Recognition of a cod lectin domain by an antibody Fv

A glutamate on a loop of the target is the landmark of this site, with side chains from both antibody chains gathered around it. An aspartate follows it directly, and nearby lie a helix and several loops bearing lysine and arginine. The target is a C-type lectin domain-containing protein from Gadus, the cod genus, and the sequence may represent just one domain of it.

The target sequence is: MLHNKSLYRVSTTKKGWRASREDCQKRKADLVVINSREELAFVSRLMDTSWIGLSDREKEGTHKWVDGTPMTSSWRHVKPRDDGGARDCVVAGEDGWSEEPCNRLHHWICEKVLDLDHLEAERNKEGPRPGSSGG

The starting Fv is: VH: EVQLQESGTELVKPGASVKISCKASGYNFTGYAMHWVKQRPEQGLEWIGYIQLELGIEKYNEKFKVKATLTADQSSSTAYMQLNSLTSEDSAVYFCKRYNRSYGSPDYWGQGTTLTVSS VL: DIELTQSPSSLSASLGGKVTITCKASQDVYQSVGWYQHKPGKGPRLLIHYTNELLPGIPSRFRGSGSGRDYSFSISNLEGGDIATYYCLQDFRGYTFGGGTKLEIK

Backbone model:
Amino acid sequence: MLHNKSLYRVSTTKKGWRASREDCQKRKADLVVINSREELAFVSRLMDTSWIGLSDREKEGTHKWVDGTPMTSSWRHVKPRDDGGARDCVVAGEDGWSEEPCNRLHHWICEKVLDLDHLEAERNKEGPRPGSSGG
Amino acid sequence: EVQLQESGTELVKPGASVKISCKASGYNFTGYAMHWVKQRPEQGLEWIGYIQLELGIEKYNEKFKVKATLTADQSSSTAYMQLNSLTSEDSAVYFCKRYNRSYGSPDYWGQGTTLTVSS
Amino acid sequence: DIELTQSPSSLSASLGGKVTITCKASQDVYQSVGWYQHKPGKGPRLLIHYTNELLPGIPSRFRGSGSGRDYSFSISNLEGGDIATYYCLQDFRGYTFGGGTKLEIK
């Protein structure tokens, strides 16, 4: 599932957050990192509810993406757990983003960011196909 | 406080269309999905579909894809469901509900709209 | 699509008694099962989500359990206010209600 320089994969089962991340990493990807409203809309069409690559597992109350960047976007709010739990993982759903116990089972979405500039450069070295250039 | 107020009882003829409303208050209307559920005494509850304005998503139970059209108006915080080509099988109570997947939080339901299709 | 087979379709029980309702899914739903109480003239009320997690304010005499395809719901110490129709719901993929169980109390 190619979209805007990334490949996306949607799970067919449910796992906890850590196991979901491990599955993505086994495929040389990671849990999806959502950087824009446009990407959020695309991801949300793939699955109603999913783990995303966001948690506060390293520091309670401070959400961080799996690529190491802190969550600093003011365009999206993470709803806290009602039971006061700590070390939460983030689910993206129809009702926004919310903290949930990381061992709860959810679908997940993997993202592999592609280096399209490198791939384009390699493609240009090969040149046009002979049959197509004849017109 | 979250509240969902549906339109009142509807009596319509077979073959007509009807549009049921659900006015929402007490929350950020565009940030949550609004679901619709059909209830008949002998058939129980059936999920119809949902609309989520912020995400630009409308999803339908396959059974209702042709029967129902979901829309919403952000300025009035009102969700709508239009039912087309009405038959006696469409006589039911229709609920709107704000879906809530947040841990430990309730979902919220409208009071129901009774639709009677009678010749 | 995922089907839920809810049993029984109706129950009659005594005050102070216990009832159990079952819900079998056509496939694994990964504990994504909730239980609703529905009384005439009111909207349905969510009692339990994610198999066994009670919503705030729901008494512990309501219980849920299960895994895979097989789920159950019970009410202990039945009260007159428990007269209702009860539904299971799966939300693993799409949204499917069970057929409902009408509870009467003698």
């Amino acid at each position: 599932m190619l979209h805007n320089k990334s490949l996306y994969r949607v799970s067919t089962t449910k796992k906890g957050w850590r196991a979901s991340r491990e599955d993505c990493q086994k495929r040389k990807a990671d849990l999806v990192v959502i950087n824009s409203r446009e990407e959020l809309a695309f991801v949300s069409r793939l699955m109603d509810t999913s783990w995303i690559g966001l948690s506060d597992r390293e520091k309670e109350g401070t959400h961080k993406w799996v690529d190491g960047t802190p969550m600093t976007s003011s365009w999206r709010h993470v709803k806290p757990r009602d039971d006061g739990g700590a070390r939460d993982c983030v689910v993206a759903g129809e009702d926004g983003w919310s903290e949930e116990p990381c061992n709860r089972l959810h679908h997940w979405i993997c993202e592999k960011v592609l280096d399209l500039d490198h791939l384009e450069a390699e493609r240009n070295k090969e040149g046009p196909r002979p049959g197509s250039s004849g017109g | 406080e979250v509240q969902l107020q549906e339109s009142g009882t509807e009596l319509v003829k077979p073959g007509a269309s009807v549009k049921i409303s659900c006015k929402a208050s007490g929350y950020n209307f565009t940030g949550y999905a609004m679901h619709w559920v059909k209830q008949r005494p002998e058939q129980g509850l059936e999920w119809i579909g949902y609309i989520q304005l912020e995400l630009g998503i409308e999803k339908y139970n396959e059974k209702f894809k042709v029967k129902a059209t979901l829309t919403a108006d952000q300025s009035s915080s009102t969700a709508y469901m239009q039912l087309n080509s009405l038959t006696s099988e469409d006589s039911a109570v229709y609920f709107c509900k704000r879906y809530n997947r947040s841990y430990g939080s309730p979902d919220y339901w409208g009071q129901g709209t009774t639709l009677t299709v009678s010749s | 699509d995922i089907e839920l087979t809810q049993s029984p379709s109706s129950l009659s029980a005594s005050l102070g008694g216990k009832v159990t309702i079952t819900c079998k899914a056509s496939q694994d739903v990964y504990q994504s099962v909730g239980w609703y109480q529905h009384k005439p003239g009111k909207g349905p009320r969510l009692l339990i989500h994610y198999t066994n997690e009670l919503l705030p304010g729901i008494p512990s005499r309501f219980r849920g359990s299960g895994s895979g395809r097989d789920y159950s719901f019970s009410i202990s110490n039945l009260e007159g206010g428990d007269i209702a129709t009860y539904y299971c719901l799966q939300d693993f993929r799409g949204y499917t209600f069970g057929g409902g169980t009408k509870l009467e109390i003698k």

Every structure and outcome here is a computed view of the interface, and none comes from the laboratory. Numbering runs sequentially along each chain. Binder residues are marked heavy or light, and unmarked residues belong to the target, whose landmark glutamate is E94. Each round is built on the current lead and compared with it, beginning with the starting Fv.

Round 1 combines heavy A33L/S102E with light Y50L. Heavy A33 rests against E94, heavy S102 grazes D95 and S98, and light Y50 lies against R104 and hydrogen bonds to the backbone of L105. The predicted grip on the target loosens greatly, and the mutations are dropped. No reliable pose emerges. Crowding at E94 or a new acid near D95 could be responsible, but the effects cannot be separated.

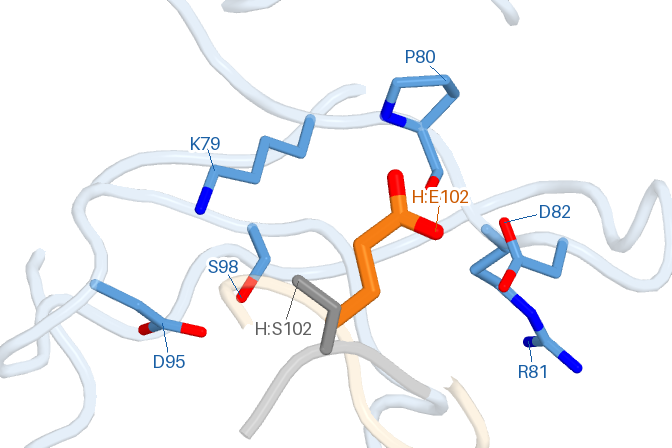
Heavy S102E is laid onto the earlier pose near target D82, D95 and S98, with the old side chain gray, the new one orange and target residues blue. The close-ups each come from a single predicted structure, whose polar contacts are dashed; the text counts only contacts that most of the models share.

Round 2 joins heavy Y50F with light Y30H/F92Y. Heavy Y50 hydrogen bonds to D48 and packs against D48 and E94. Light Y30 touches T13, K14 and L105, and light F92 lies against K14 and H107. Together these mutations weaken predicted binding and are set aside. The pose shifts, heavy F50 loses D48, and heavy Q52 lets go of the E94 backbone. Light H30 hydrogen bonds to K14 and light Y92 to H107, but these bonds apparently do not make up for the lost contacts.

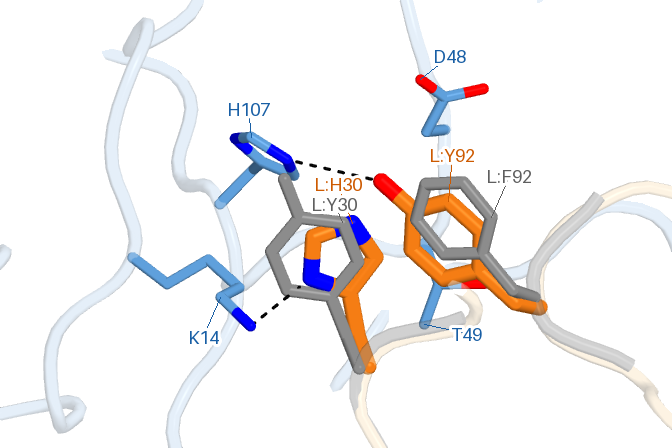
Light F92Y/Y30H is shown near target K14, D48, T49 and H107, with the old binder laid onto the new pose.

Round 3 tests light D91G, at a CDR-L3 aspartate that only brushes K14. The computed verdict is strongly unfavorable, and no dependable pose is found. So faint a contact does not explain the result. Glycine may leave the loop too flexible, or the lost charge may matter near the lysine.

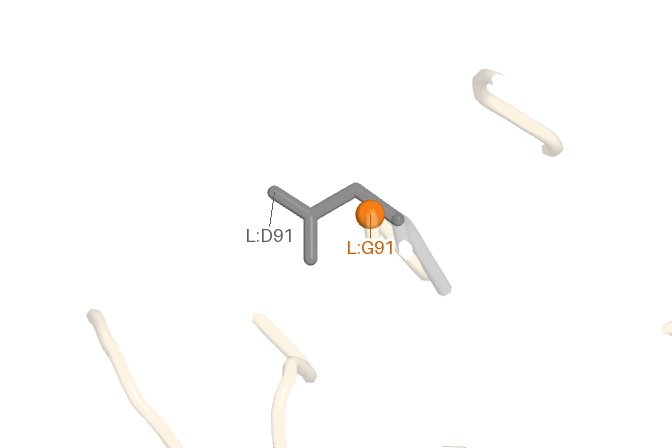
Light D91G is shown, with no target residue close enough to be drawn.

Round 4 makes heavy Y99W, enlarging a CDR-H3 ring that packs against E94. With this mutation the complex is expected to be about as stable as before, so the tyrosine stays. The tryptophan only skims E94 and D95, suggesting that extra aromatic surface has little to offer these carboxylates.

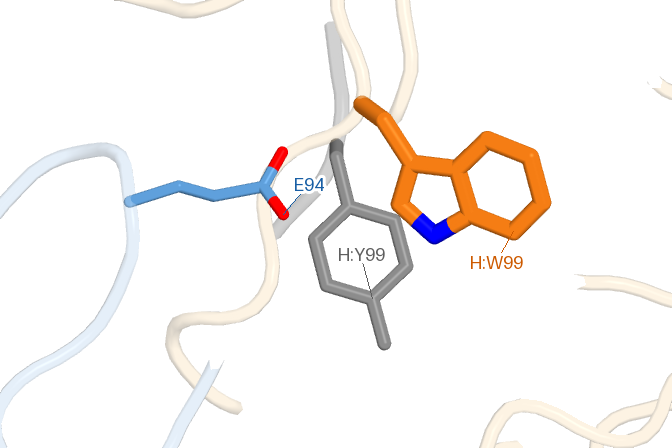
Heavy Y99W is shown beside target E94.

Round 5 introduces heavy L55T, where the CDR-H2 leucine leans on L40 and S44 of the target helix. The modelled hold becomes far looser, and the variant is discarded. Its placement is uncertain, but a shorter, more polar threonine probably cannot reproduce the hydrophobic contact with L40.

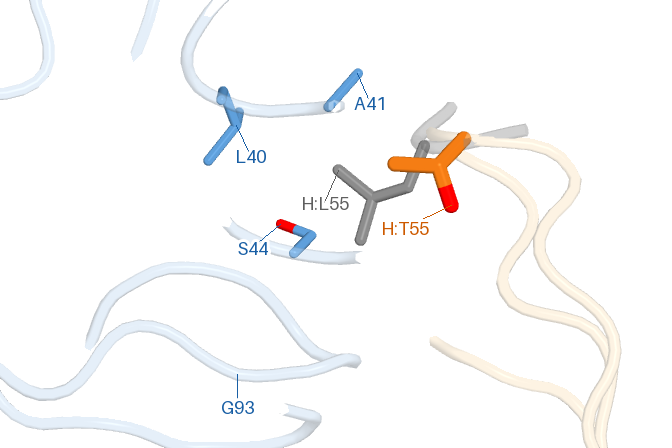
Heavy L55T is laid onto the earlier pose near target L40, A41 and S44.

Round 6 examines heavy A33D, replacing the methyl group that rests on E94. This mutation sharply weakens predicted binding, leaves no credible pose and is not kept. Aspartate would bring a negative charge up against E94 and D95. Since leucine here also belongs to a much poorer variant, limited room may matter too.

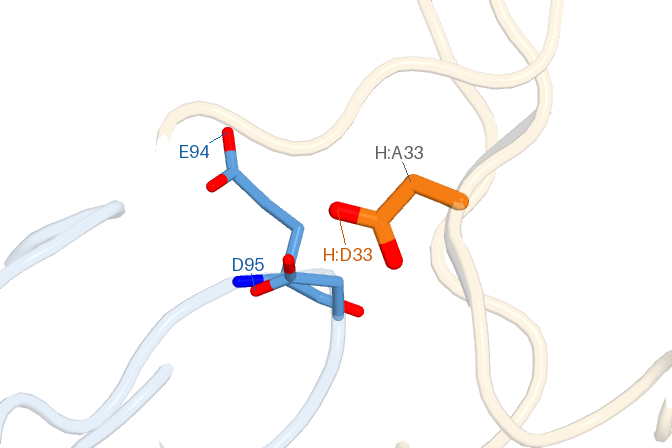
Heavy A33D is laid onto the earlier pose beside target E94 and D95.

Round 7 brings together heavy E54Q/K59Y/Y103H. Heavy E54 forms a salt bridge with R76 and heavy K59 with D48, while heavy Y103 lightly touches R81, D82 and E99. The prediction is decidedly unfavorable, and the lead stands. The complex cannot be modelled with confidence. Removing the charges that pair CDR-H2 with the target is a plausible cause, though no single mutation can be blamed.

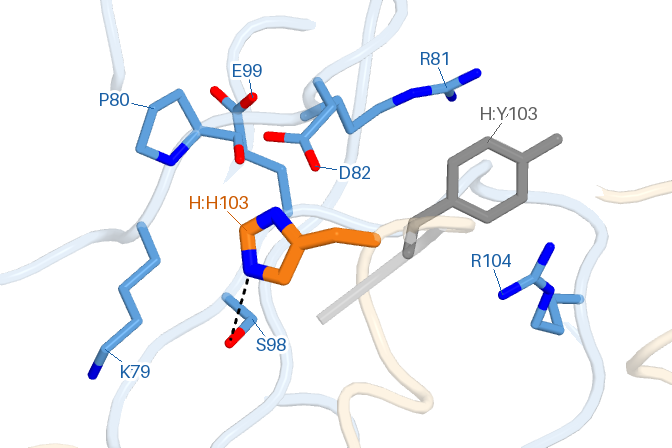
Heavy Y103H is shown near target R81, D82, E99 and R104.

Round 8 tries heavy E54Q/L55Q/N100H. The original residues respectively pair with R76, pack on L40 and S44, and graze D95. The resulting complex is predicted to be much less stable and is passed over. There is no trustworthy pose to inspect, but the result fits earlier rounds in which heavy E54 loses its charge or heavy L55 becomes polar.

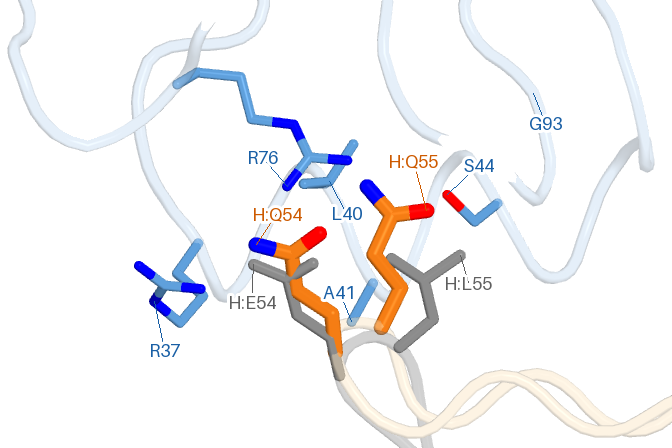
Heavy L55Q/E54Q is laid onto the earlier pose near target R37, L40, S44 and R76.

Round 9 combines heavy Y32F/I57L with light Y50F. Heavy Y32 packs against D95, heavy I57 against S44 and R45, and light Y50 against R104, with its hydrogen bond to the L105 backbone. The computed grip slackens greatly, and none of these is retained. With no settled pose, the cause remains open. Each exchange is conservative, yet the loss of hydroxyls and a shifted branch point could together spoil a close fit.

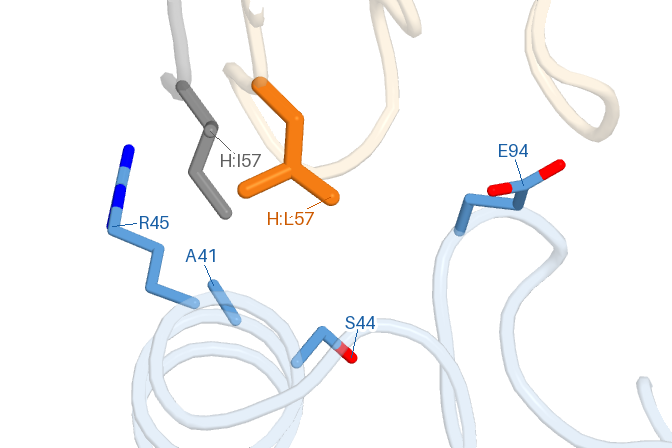
Heavy I57L is shown near target S44, R45 and E94.

Round 10 makes heavy Y103R, at the tyrosine that brushes R81, D82 and E99. It leaves predicted binding essentially as it is, and the lead is unchanged. The arginine forms a salt bridge with D83, and the backbone of heavy G104 hydrogen bonds to D82. The new charge also sits close to R104, so attraction and repulsion may cancel.

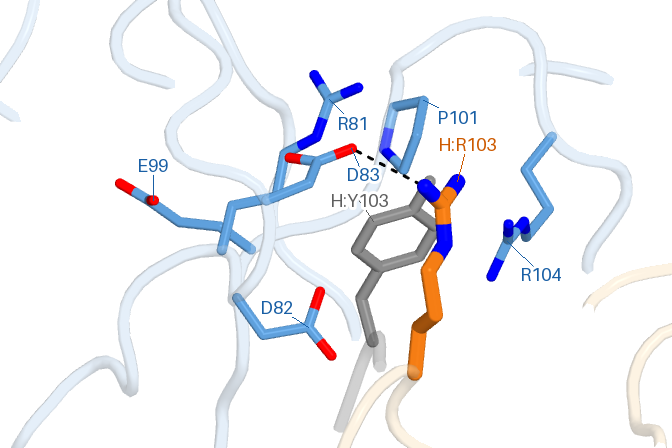
Heavy Y103R is shown near target D82, D83 and R104.

Round 11 takes heavy Y50F alone, removing the hydroxyl from the ring that bonds to D48 and packs against D48 and E94. The computed effect is unfavorable, and the tyrosine is kept. Phenylalanine still touches E94 but loses D48. The pose shifts, and heavy Y32, A33 and Q52 lose their contacts with D95 or E94, as in round 2. The hydroxyl therefore seems to help align the heavy chain on the acidic loop.

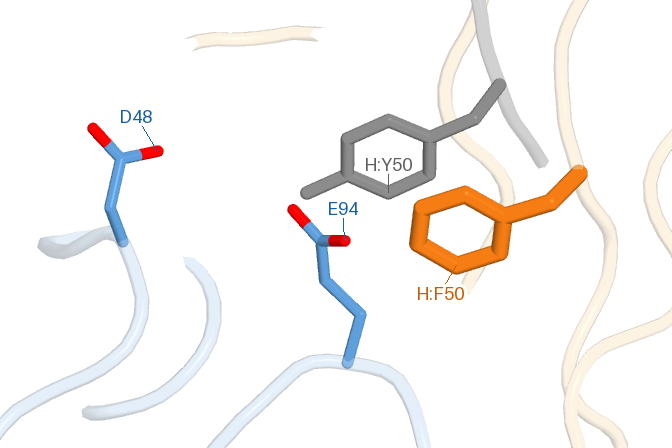
Heavy Y50F is shown beside target D48 and E94.

Round 12 introduces light S32G, at a CDR-L1 serine that hydrogen bonds to K14. The complex is expected to be far less stable, and the mutation is dropped. No convincing pose remains. Glycine has no hydroxyl to offer the lysine and may also loosen the loop.

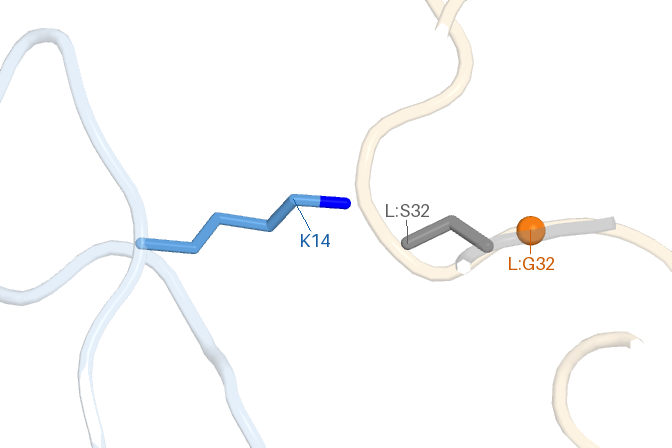
Light S32G is shown beside target K14.

Round 13 tests light Y50Q, replacing the ring that lies on R104 and bonds to the L105 backbone. The predicted grip neither tightens nor loosens appreciably, so the lead stays. Glutamine makes no lasting contact with the target. The tyrosine's contacts thus appear dispensable, which hints that the accompanying mutations weigh more in rounds 1 and 9.

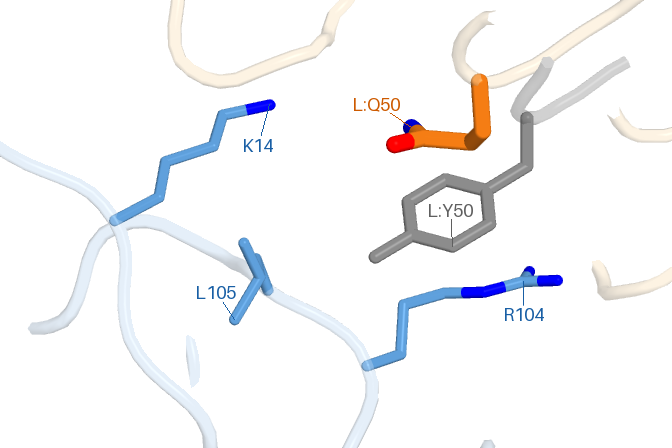
Light Y50Q is shown near target K14, R104 and L105.

Round 14 joins heavy G31D/Y99R with light Y95R. Heavy G31 skims E94, D95 and G96, heavy Y99 packs against E94, and light Y95 hydrogen bonds to E94. The combination strengthens predicted binding and becomes the current lead. Heavy R99 forms salt bridges with E94 and D95, light R95 with D48 and E94, and heavy D31 with K79. Heavy E54 and R101 also reach K79, while heavy Y32 loses D95 and heavy Q52 loses the E94 backbone. Better charge matching is the likely reason, although the credit belongs to the set.

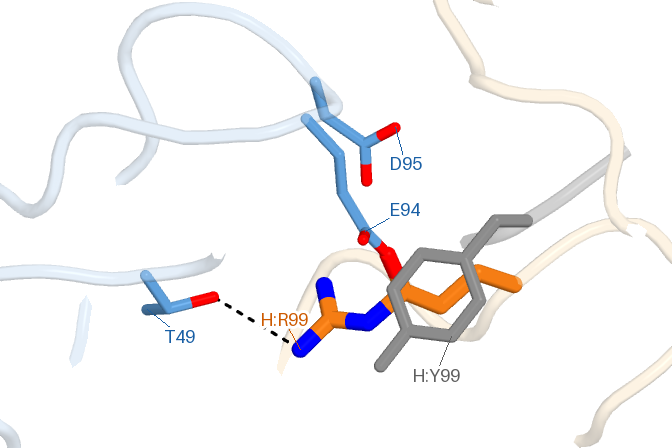
Heavy Y99R is shown near target T49, E94 and D95.

Round 15 makes heavy E54D, shortening the acid that pairs with K79 in the current lead. The computed effect is neutral, and the glutamate stays. Aspartate forms salt bridges with R37 and R76 instead, while heavy D31 and R101 stop packing on K79. With several basic partners within reach, charge may matter more here than length.

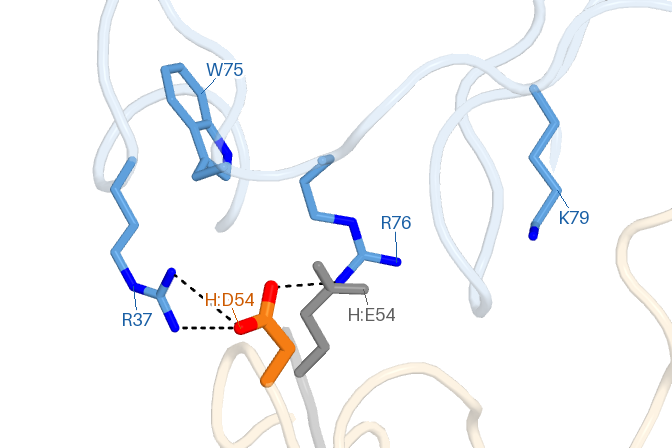
Heavy E54D is shown near target R37, R76 and K79.

Round 16 examines heavy R101T. The arginine lies against K79 and S98 and hydrogen bonds to the P80 backbone. With threonine the complex is predicted to be more stable, and this variant takes over as the current lead. Heavy T101 packs against E94 and hydrogen bonds to D95. Heavy Y32 and Q52 recover their contacts with the acidic loop, though heavy E54 gives up K79. A small polar residue may let that loop seat better, and it removes a positive charge from beside K79.

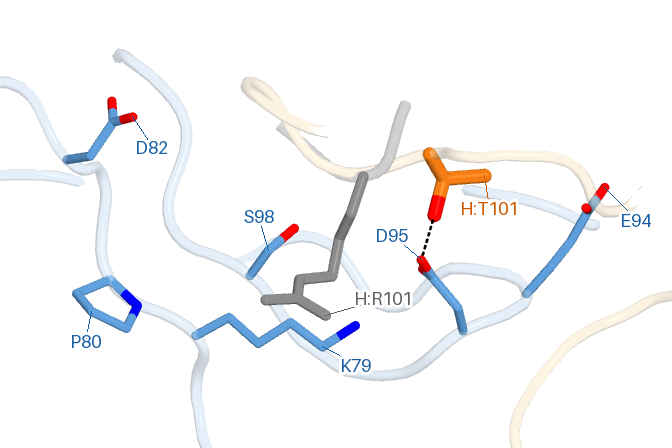
Heavy R101T is shown near target K79, P80, E94 and D95.

Round 17 introduces light V29L, at a CDR-L1 position with no persistent target contact. The predicted grip tightens, and the mutation is kept. Leucine makes no steady contact either, and neighboring light Y30 stops touching L105. The contacts do not explain the gain, which might come from packing within the light chain.

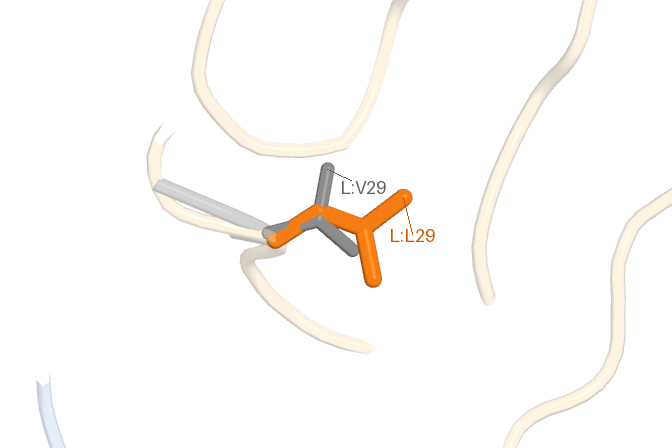
Light V29L is shown, with no target residue near enough to be drawn.

The best design overall carries heavy G31D/Y99R/R101T and light V29L/Y95R. It is predicted to bind far better than the starting Fv, and its interface is modelled with confidence.

Its sequence is: VH: EVQLQESGTELVKPGASVKISCKASGYNFTDYAMHWVKQRPEQGLEWIGYIQLELGIEKYNEKFKVKATLTADQSSSTAYMQLNSLTSEDSAVYFCKRRNTSYGSPDYWGQGTTLTVSS VL: DIELTQSPSSLSASLGGKVTITCKASQDLYQSVGWYQHKPGKGPRLLIHYTNELLPGIPSRFRGSGSGRDYSFSISNLEGGDIATYYCLQDFRGRTFGGGTKLEIK

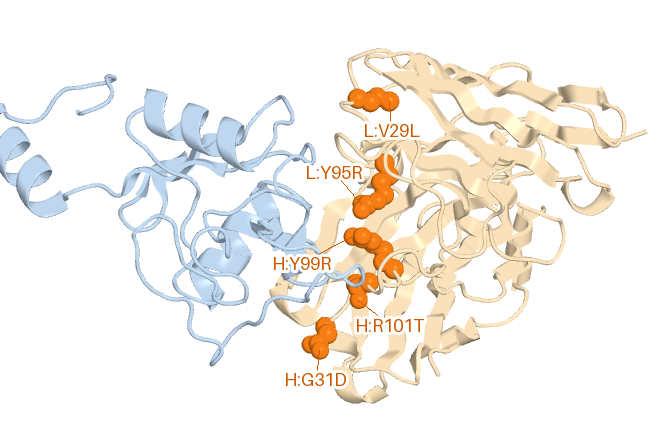
The whole final complex is shown with the target pale blue, the binder pale orange and the side chains that differ from the start as orange spheres.

The predictions favor a binder organized around the acidic cluster of D48, E94 and D95. Arginines at heavy 99 and light 95 meet it, and heavy K59 adds a salt bridge to D48. The arginines arrive together with heavy D31, so their separate worth is unknown. Close to the cluster, the preferred residues are a small alanine at heavy 33, a hydroxyl-bearing tyrosine at heavy 50 and threonine rather than arginine at heavy 101.

Around this center, the models favor either acid at heavy 54, facing R37 and R76, and leucine at heavy 55 against L40. On the light chain, S32 supplies a hydrogen bond to K14, Y30 and F92 pack around that lysine, and leucine is preferred at 29 for reasons that remain unclear. Heavy 103 and light 50 each tolerate a replacement without predicted gain. The changes to avoid are an acid at heavy 33, a polar residue at heavy 55, loss of the heavy Y50 hydroxyl, and glycine at light 32 or 91.